User: What is the target?

Model: A dirigent protein from Rhizobacter sp. Root404, possibly just one domain of it.

User: Here are the sequences.

Target: MTIAPAAVAQEKFKYSFQNPPDISSVYKETHNIEVGDMPGHIVRVSSLQTVYPNPGPAPSYAGVRVKEANTVLHSDLRNGSGVTAGYIVSTLENGDKIFMEANIMLHAAPGDDGKPTIRVTQTSVITGGTGKFKGIRGVLRATSTTDLKTASRGALTEGEYYLLD

Starting minibinder: MEFVDAQAFLDVLMGYDEDELQETAKDVYPDEDDKDKFSKKTKEELLELVAEYIEKDHDVDGLTFTFSQ

The two are predicted to dock like this:
């Protein structure tokens, strides 16, 4: 007996979030090892917790707001330039979790004003979740620029995700 | 969701010499009345001042220096 599968129940969602200036972050653990081939070449393992304001702007998935994210990273950097990769566990306000894998490229160079600037690009793959989000999948991307005097430039993250039944 | 790697930004500054760090400190503390105060500080002291600015301005905590001290 061939039963037609239920209509594809997945709904495609768009994601867009501009980080606000009052997002708090804490590096929980950082370990650096110098490679030794040139000054400033390091390998790093680190962890970071980000807490979103409530009330206030926070990312959301299918209408459920993110409360916090815990991120574990490993990096290969030369004076602030290089690559970082890691894993993000976001906890939503309903208690569900979303899991992502992140790949981050950093390019440190003087900006137009000659001051230190880092340009960042990030791609994140949503690999799963819990509860309501057990079947979540998607791809997010972000770009940002960080400098000393315009620290309120928030990253803009955009992308698409869907829920697999 | 996205984060900005403030730790990597501090890594850039740790590669600066004293003159570059003095200019950076003047830039982030433009209201300091005695600009000669920065010329009397060590590289480590200048980095600490700028790191304090970064932590406040970027709303981040727990940045680590990599002086290999």
């Amino acid at each position: 007996m061939t039963i037609a599968p239920a209509a594809v129940a997945q709904e495609k969602f768009k994601y867009s979030f501009q980080n606000p200036p009052d997002i708090s972050s804490v590096y929980k653990e950082t370990h650096n090892i110098e490679v030794g081939d040139m000054p400033g070449h390091i390998v790093r393992v680190s962890s970071l917790q980000t807490v979103y304001p409530n009330p206030g702007p926070a990312p959301s998935y299918a209408g459920v707001r993110v409360k916090e994210a815990n991120t574990v990273l490993h990096s290969d950097l030369r004076n602030g330039s290089g690559v970082t990769a890691g894993y993000i566990v976001s906890t939503l306000e309903n208690g569900d979790k979303i899991f992502m894998e992140a790949n981050i490229m950093l390019h440190a160079a003087p900006g137009d004003d000659g001051k230190p600037t880092i340009r960042v690009t990030q791609t994140s793959v949503i690999t799963g979740g819990t509860g309501k989000f057990k079947g979540i999948r998607g791809v997010l991307r972000a770009t940002s620029t960080t400098d000393l005097k315009t620290a309120s430039r928030g990253a803009l993250t955009e992308g698409e995700y869907y829920l697999l039944d | 969701m996205e984060f900005v790697d403030a730790q990597a930004f501090l890594d850039v500054l740790m590669g600066y010499d004293e003159d570059e760090l003095q200019e950076t400190a003047k830039d982030v503390y433009p209201d300091e009345d005695d600009k000669d105060k920065f010329s009397k500080k060590t590289k480590e002291e200048l980095l600490e001042l700028v790191a304090e600015y970064i932590e406040k301005d970027h709303d981040v905590d727990g940045l680590t220096f990599t002086f290999s001290q």

Where is the site?

Model: Mostly on target strands bearing Y27, R44, L48 and I118, extending to helical L148. Every structure and outcome here is computed, with no measurements behind it.

User: Take binder mutations F3->Q, Q7->P, D11->F and Y53->R. F3 touches target L48, L73 and I104, Q7 touches Y27 and R44, D11 pairs with R44, and Y53 meets L148. Does this mutant bind better?

Model: No, far worse by prediction, and no reliable pose emerges. Lost aromatic packing, a lost salt bridge or proline in helix 1 could each contribute.

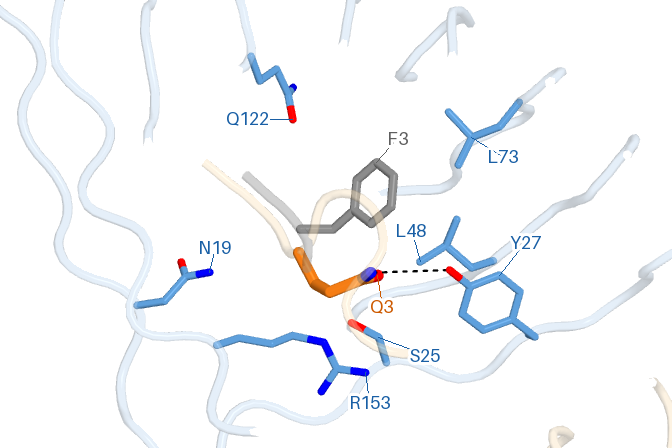
F3->Q near target Y27, L48 and L73, with the old side chain gray, the new orange and target residues blue. Only one of the repeated predictions is pictured each time, with dashes for its possible hydrogen bonds; a bond that most other predictions lack is treated as absent in the text.

User: Binder D5, in helix 1, hydrogen-bonds to target Y27 and touches L106. Would D5->E outcompete the parent?

Model: Yes, by a wide predicted margin, so it becomes the parent. E5 lies against target I118, V120 and T146, hydrogen-bonding to T146. The extra methylene probably provides both reach and nonpolar packing.

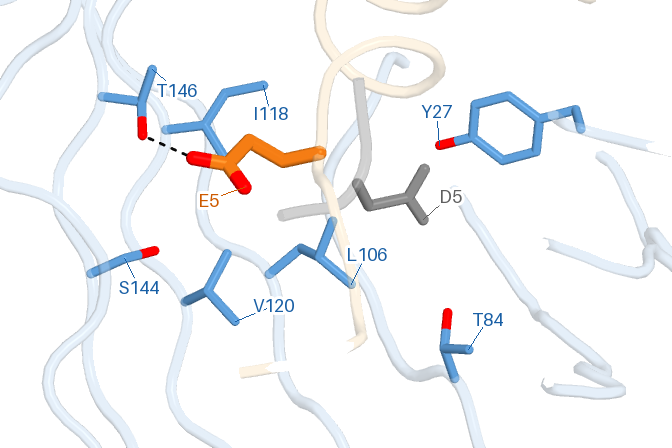
D5->E with target Y27, I118, V120 and T146.

User: Binder E2 now touches target A69 and I88, with a backbone hydrogen bond to T50. How does E2->N rate?

Model: Harmful, the predictions say. N2 only grazes target P20, P21, I23 and G154, perhaps too short to keep the old contacts.

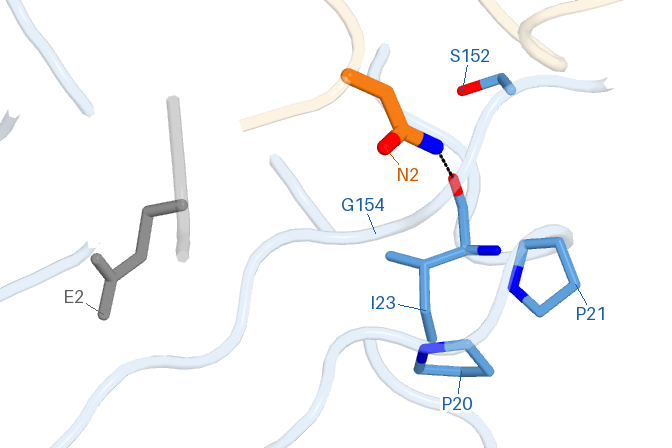
E2->N near target P20, P21 and I23, with the old binder overlaid on the new pose.

User: Combine E2->N with D57->K, H58->F and D61->E. In helix 4, D57 and H58 skim the target around L148, while loop residue D61 pairs its backbone with S25 and Y27. Is this a better binder?

Model: Yes, as modelled, and all four carry forward. K57 rests on target A151 and F58 on T146, E61 keeps the backbone pairing, and N2 remains peripheral. Firmer helix 4 packing may help, but no mutation can take the credit alone.

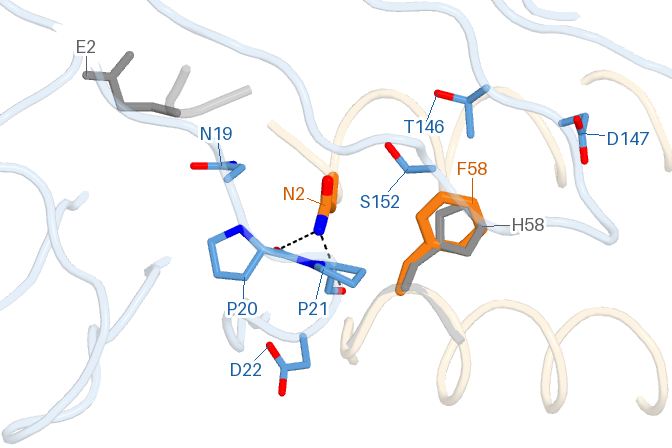
E2->N and H58->F near target P20, P21 and T146, with the old binder overlaid on the new pose.

User: Binder F3 sits against target S25, Y27 and L48. If built, would F3->Y beat the parent?

Model: Probably not; they are predicted to be even. Y3 keeps those contacts, suggesting the ring matters and the hydroxyl adds little.

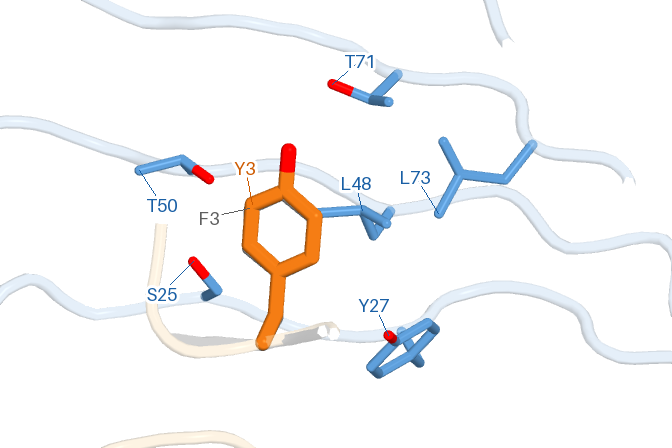
F3->Y with target S25, Y27 and L48.

User: Next come F3->D, E5->D, Y16->E and F58->L. Besides F3's contacts, E5 meets target V120 and S144, Y16 brushes P116, and F58 touches T146. Does binding improve?

Model: No, predicted binding is far worse. D3 and D5 form salt bridges with target R153, L58 touches A151 and R153, and E16 stays marginal. The new charge pairs apparently cannot offset losing aromatic rings and shortening residue 5.

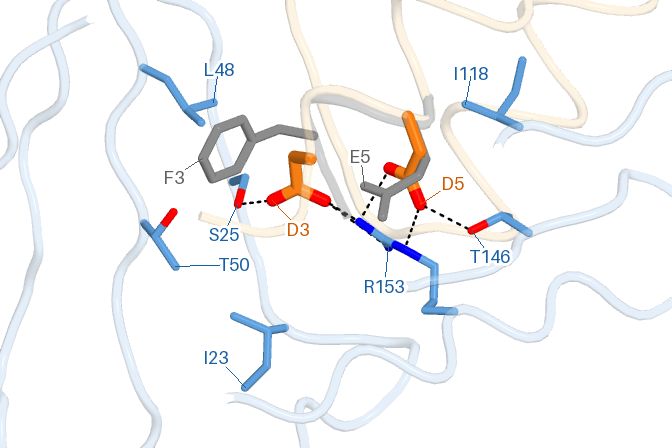
F3->D and E5->D with target S25, L48, T146 and R153.

User: Binder T24, in helix 2, just brushes target L148. Would T24->V outcompete the parent?

Model: Plausibly not; the models look evenly matched. The similarly sized valine is just as peripheral.

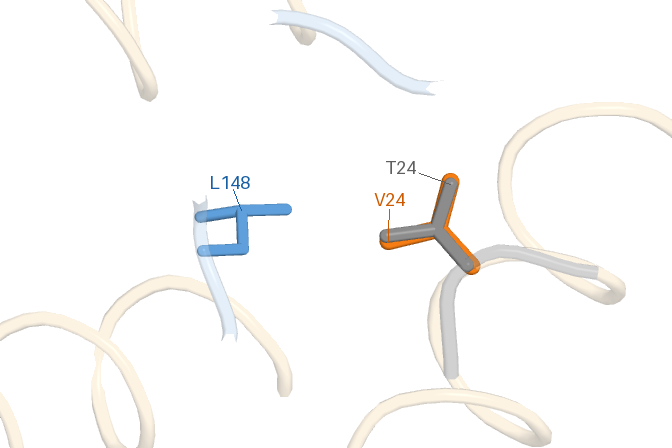
T24->V beside target L148.

User: Binder loop residue F65 has no lasting target contact. How would you rate F65->Q?

Model: Neutral, by prediction. Q65 finds no steady partner either, which probably explains the tolerance.

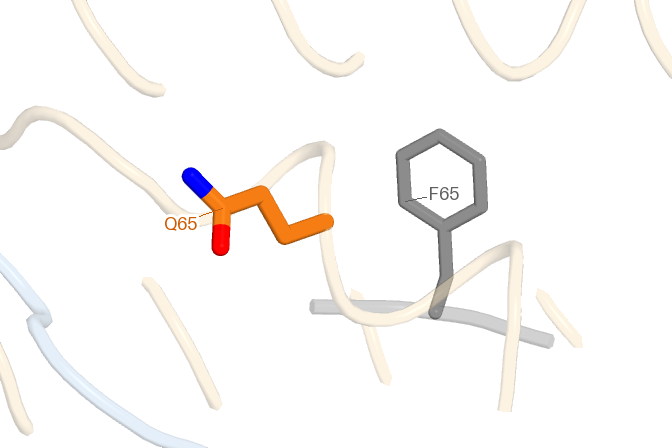
F65->Q, with the old binder overlaid on the new pose and no target residue close enough to draw.

User: Do T24->R, V50->P, E61->L and Q69->L make a better binder? T24 skims target L148, E61 pairs with S25 and Y27, and V50 and Q69 have no steady partners.

Model: No, a far worse one in the predictions, without a trustworthy pose. Proline may disrupt helix 4, though its effect isn't isolated.

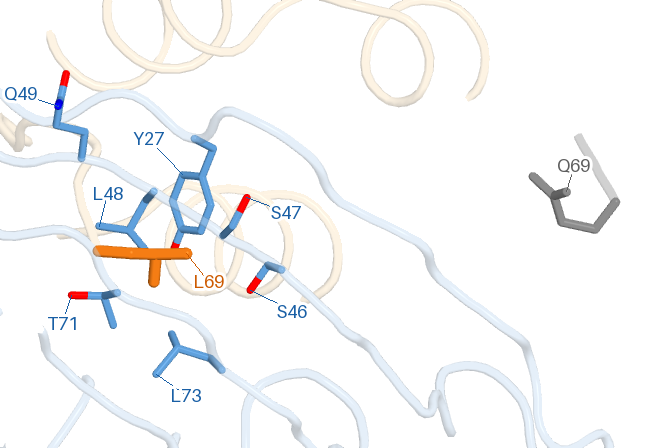
Q69->L with target Y27, L48 and L73, the mutant overlaid on the earlier design's pose.

User: Binder F9, in helix 1, contacts target P116, I118, T146, D147 and L148. Would F9->Y beat the parent if made?

Model: Yes, it is expected to, and it becomes the parent. Y9 retains P116, I118 and L148, while binder A8 gains target G80 and V12 gains P116. The helix may seat better, but no new hydrogen bond explains the gain.

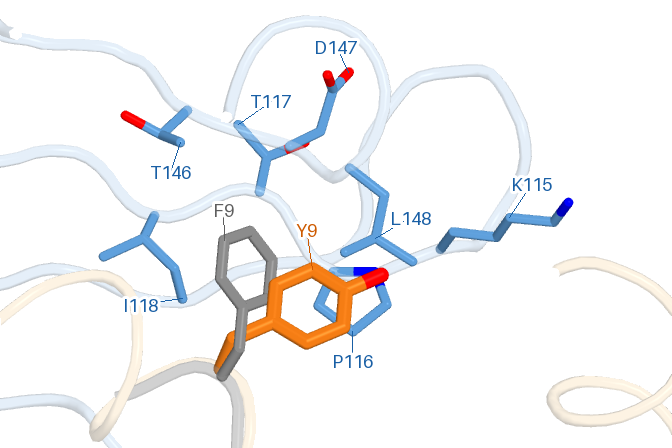
F9->Y with target P116, I118 and L148.

User: With Y9 against that nonpolar trio, does Y9->V improve binding?

Model: No, modelled binding is worse. V9 keeps target I118 and L148 but loses P116, probably being too small to span the patch.

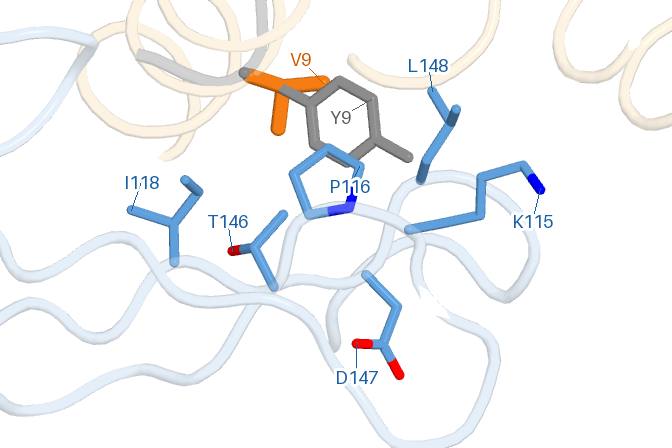
Y9->V with target P116, I118 and L148.

User: Binder loop residue G62 lightly touches target Y27. Would G62->A outcompete the parent?

Model: No, it is predicted to lose. A62 presses on Y27, but binder D59 loses its hydrogen bond to target D22's backbone. The loop may need glycine's flexibility.

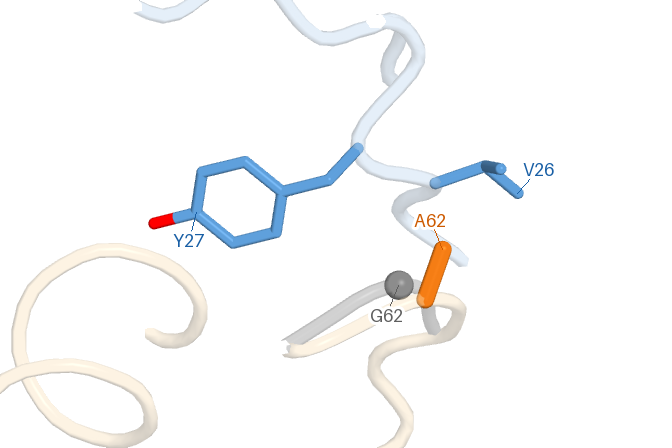
G62->A beside target V26 and Y27.

User: Rate D11->A, K57->G, F58->N and V60->Y. D11 pairs with target R44, K57 touches A151, F58 covers T146, L148 and A151, and V60 meets Y27.

Model: Very harmful, as computed, with no dependable pose. Removing the salt bridge and helix 4 packing together is a plausible cause.

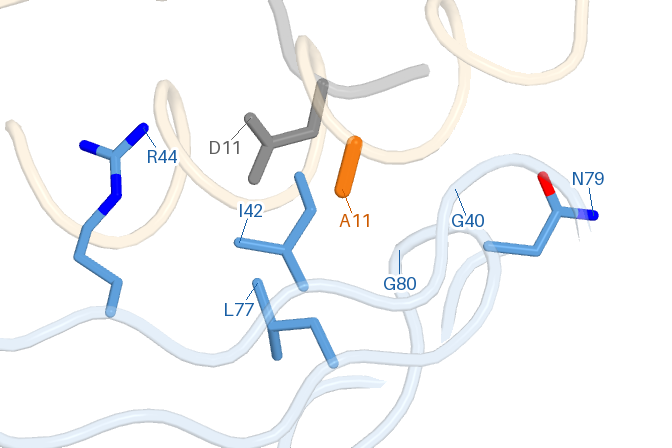
D11->A near target R44, L77 and N79.

User: Binder T66, in the tail, grazes target N32 and E34. Does T66->L make a better binder?

Model: No, a worse one by prediction. L66 reaches target R44, while binder T64 loses T30 and E5 loses T146. The larger side chain may pull the tail out of place.

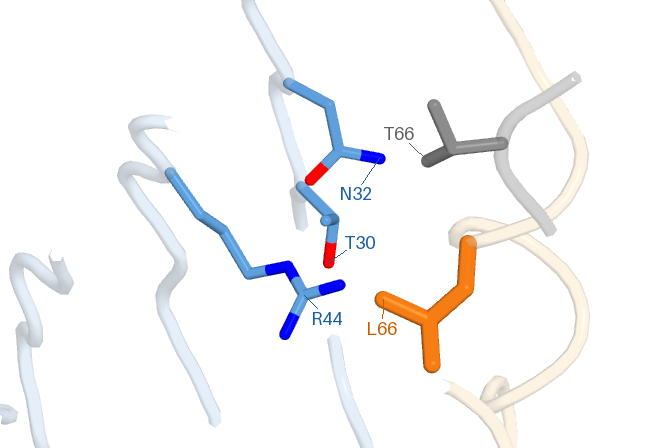
T66->L near target T30, N32 and R44, with the old binder overlaid on the new pose.

User: Binder D59 hydrogen-bonds to target D22's backbone, close to its like charge, and pairs backbones with S25. Would D59->K beat the parent?

Model: Probably not; the prediction is a tie. K59 touches target P21 and S24 and keeps the S25 pairing. Relieved repulsion may balance the lost hydrogen bond.

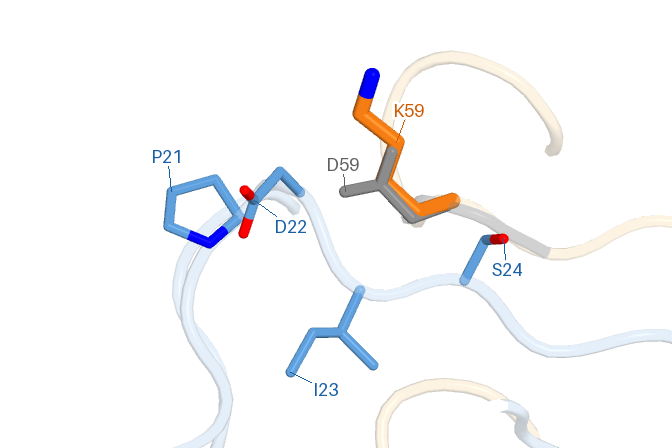
D59->K with target P21, D22 and S24.

User: Consider Y9->M, Y16->W, V60->L and F67->R. Y9 and Y16 share target P116, V60 touches Y27, and F67 skims E34. Does this mutant bind better?

Model: No, far worse as modelled. M9 covers the old patch plus target T146 and D147, W16 adds K115, L60 shifts to S25, and R67 forms a salt bridge with E34. However, binder F3 loses its backbone bond to target Y27, and Y53 loses L148. The added contacts may come at the expense of overall fit.

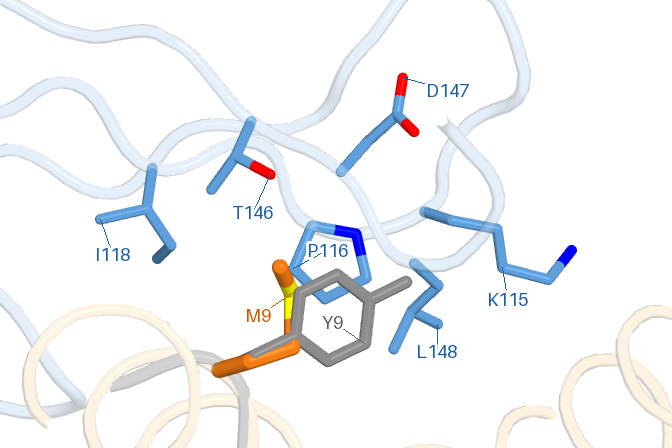
Y9->M with target P116, I118 and L148.

User: Which design is best overall?

Model: The one carrying E2->N, D5->E, F9->Y, D57->K, H58->F and D61->E. It has a confidently modelled interface and is predicted to bind far better than the start.

Final sequence: MNFVEAQAYLDVLMGYDEDELQETAKDVYPDEDDKDKFSKKTKEELLELVAEYIEKKFDVEGLTFTFSQ

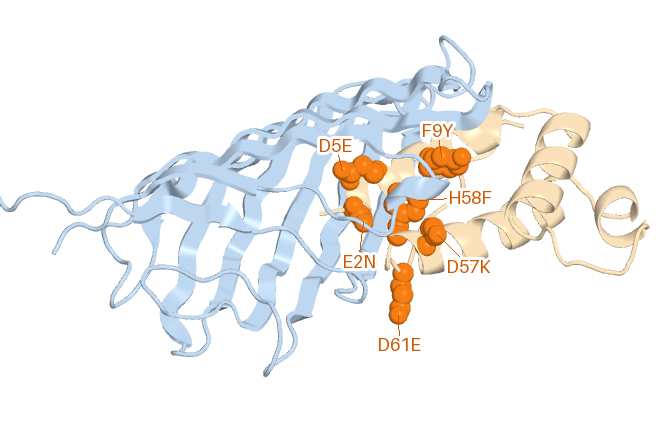
The final complex, target pale blue and binder pale orange, with side chains changed from the start as orange spheres.

User: What does this target want from a binder?

Model: In helix 1, the predictions favor an aromatic ring at position 3 against target Y27 and L48, glutamate over aspartate at 5 beside I118, V120 and T146, and tyrosine at 9 across P116, I118 and L148. The best design also pairs D11 with target R44, sets Y53, K57 and F58 around L148 and A151, and bonds the backbone of 59 and 61 to S25 and Y27, though those side chains' separate contributions are uncertain. Binder positions 24, 59 and 65 tolerate the single changes tried.

The predictions argue against a small side chain at 9, alanine at 62 and leucine at 66. Less directly, they discourage helix prolines and trading aromatic packing for salt bridges.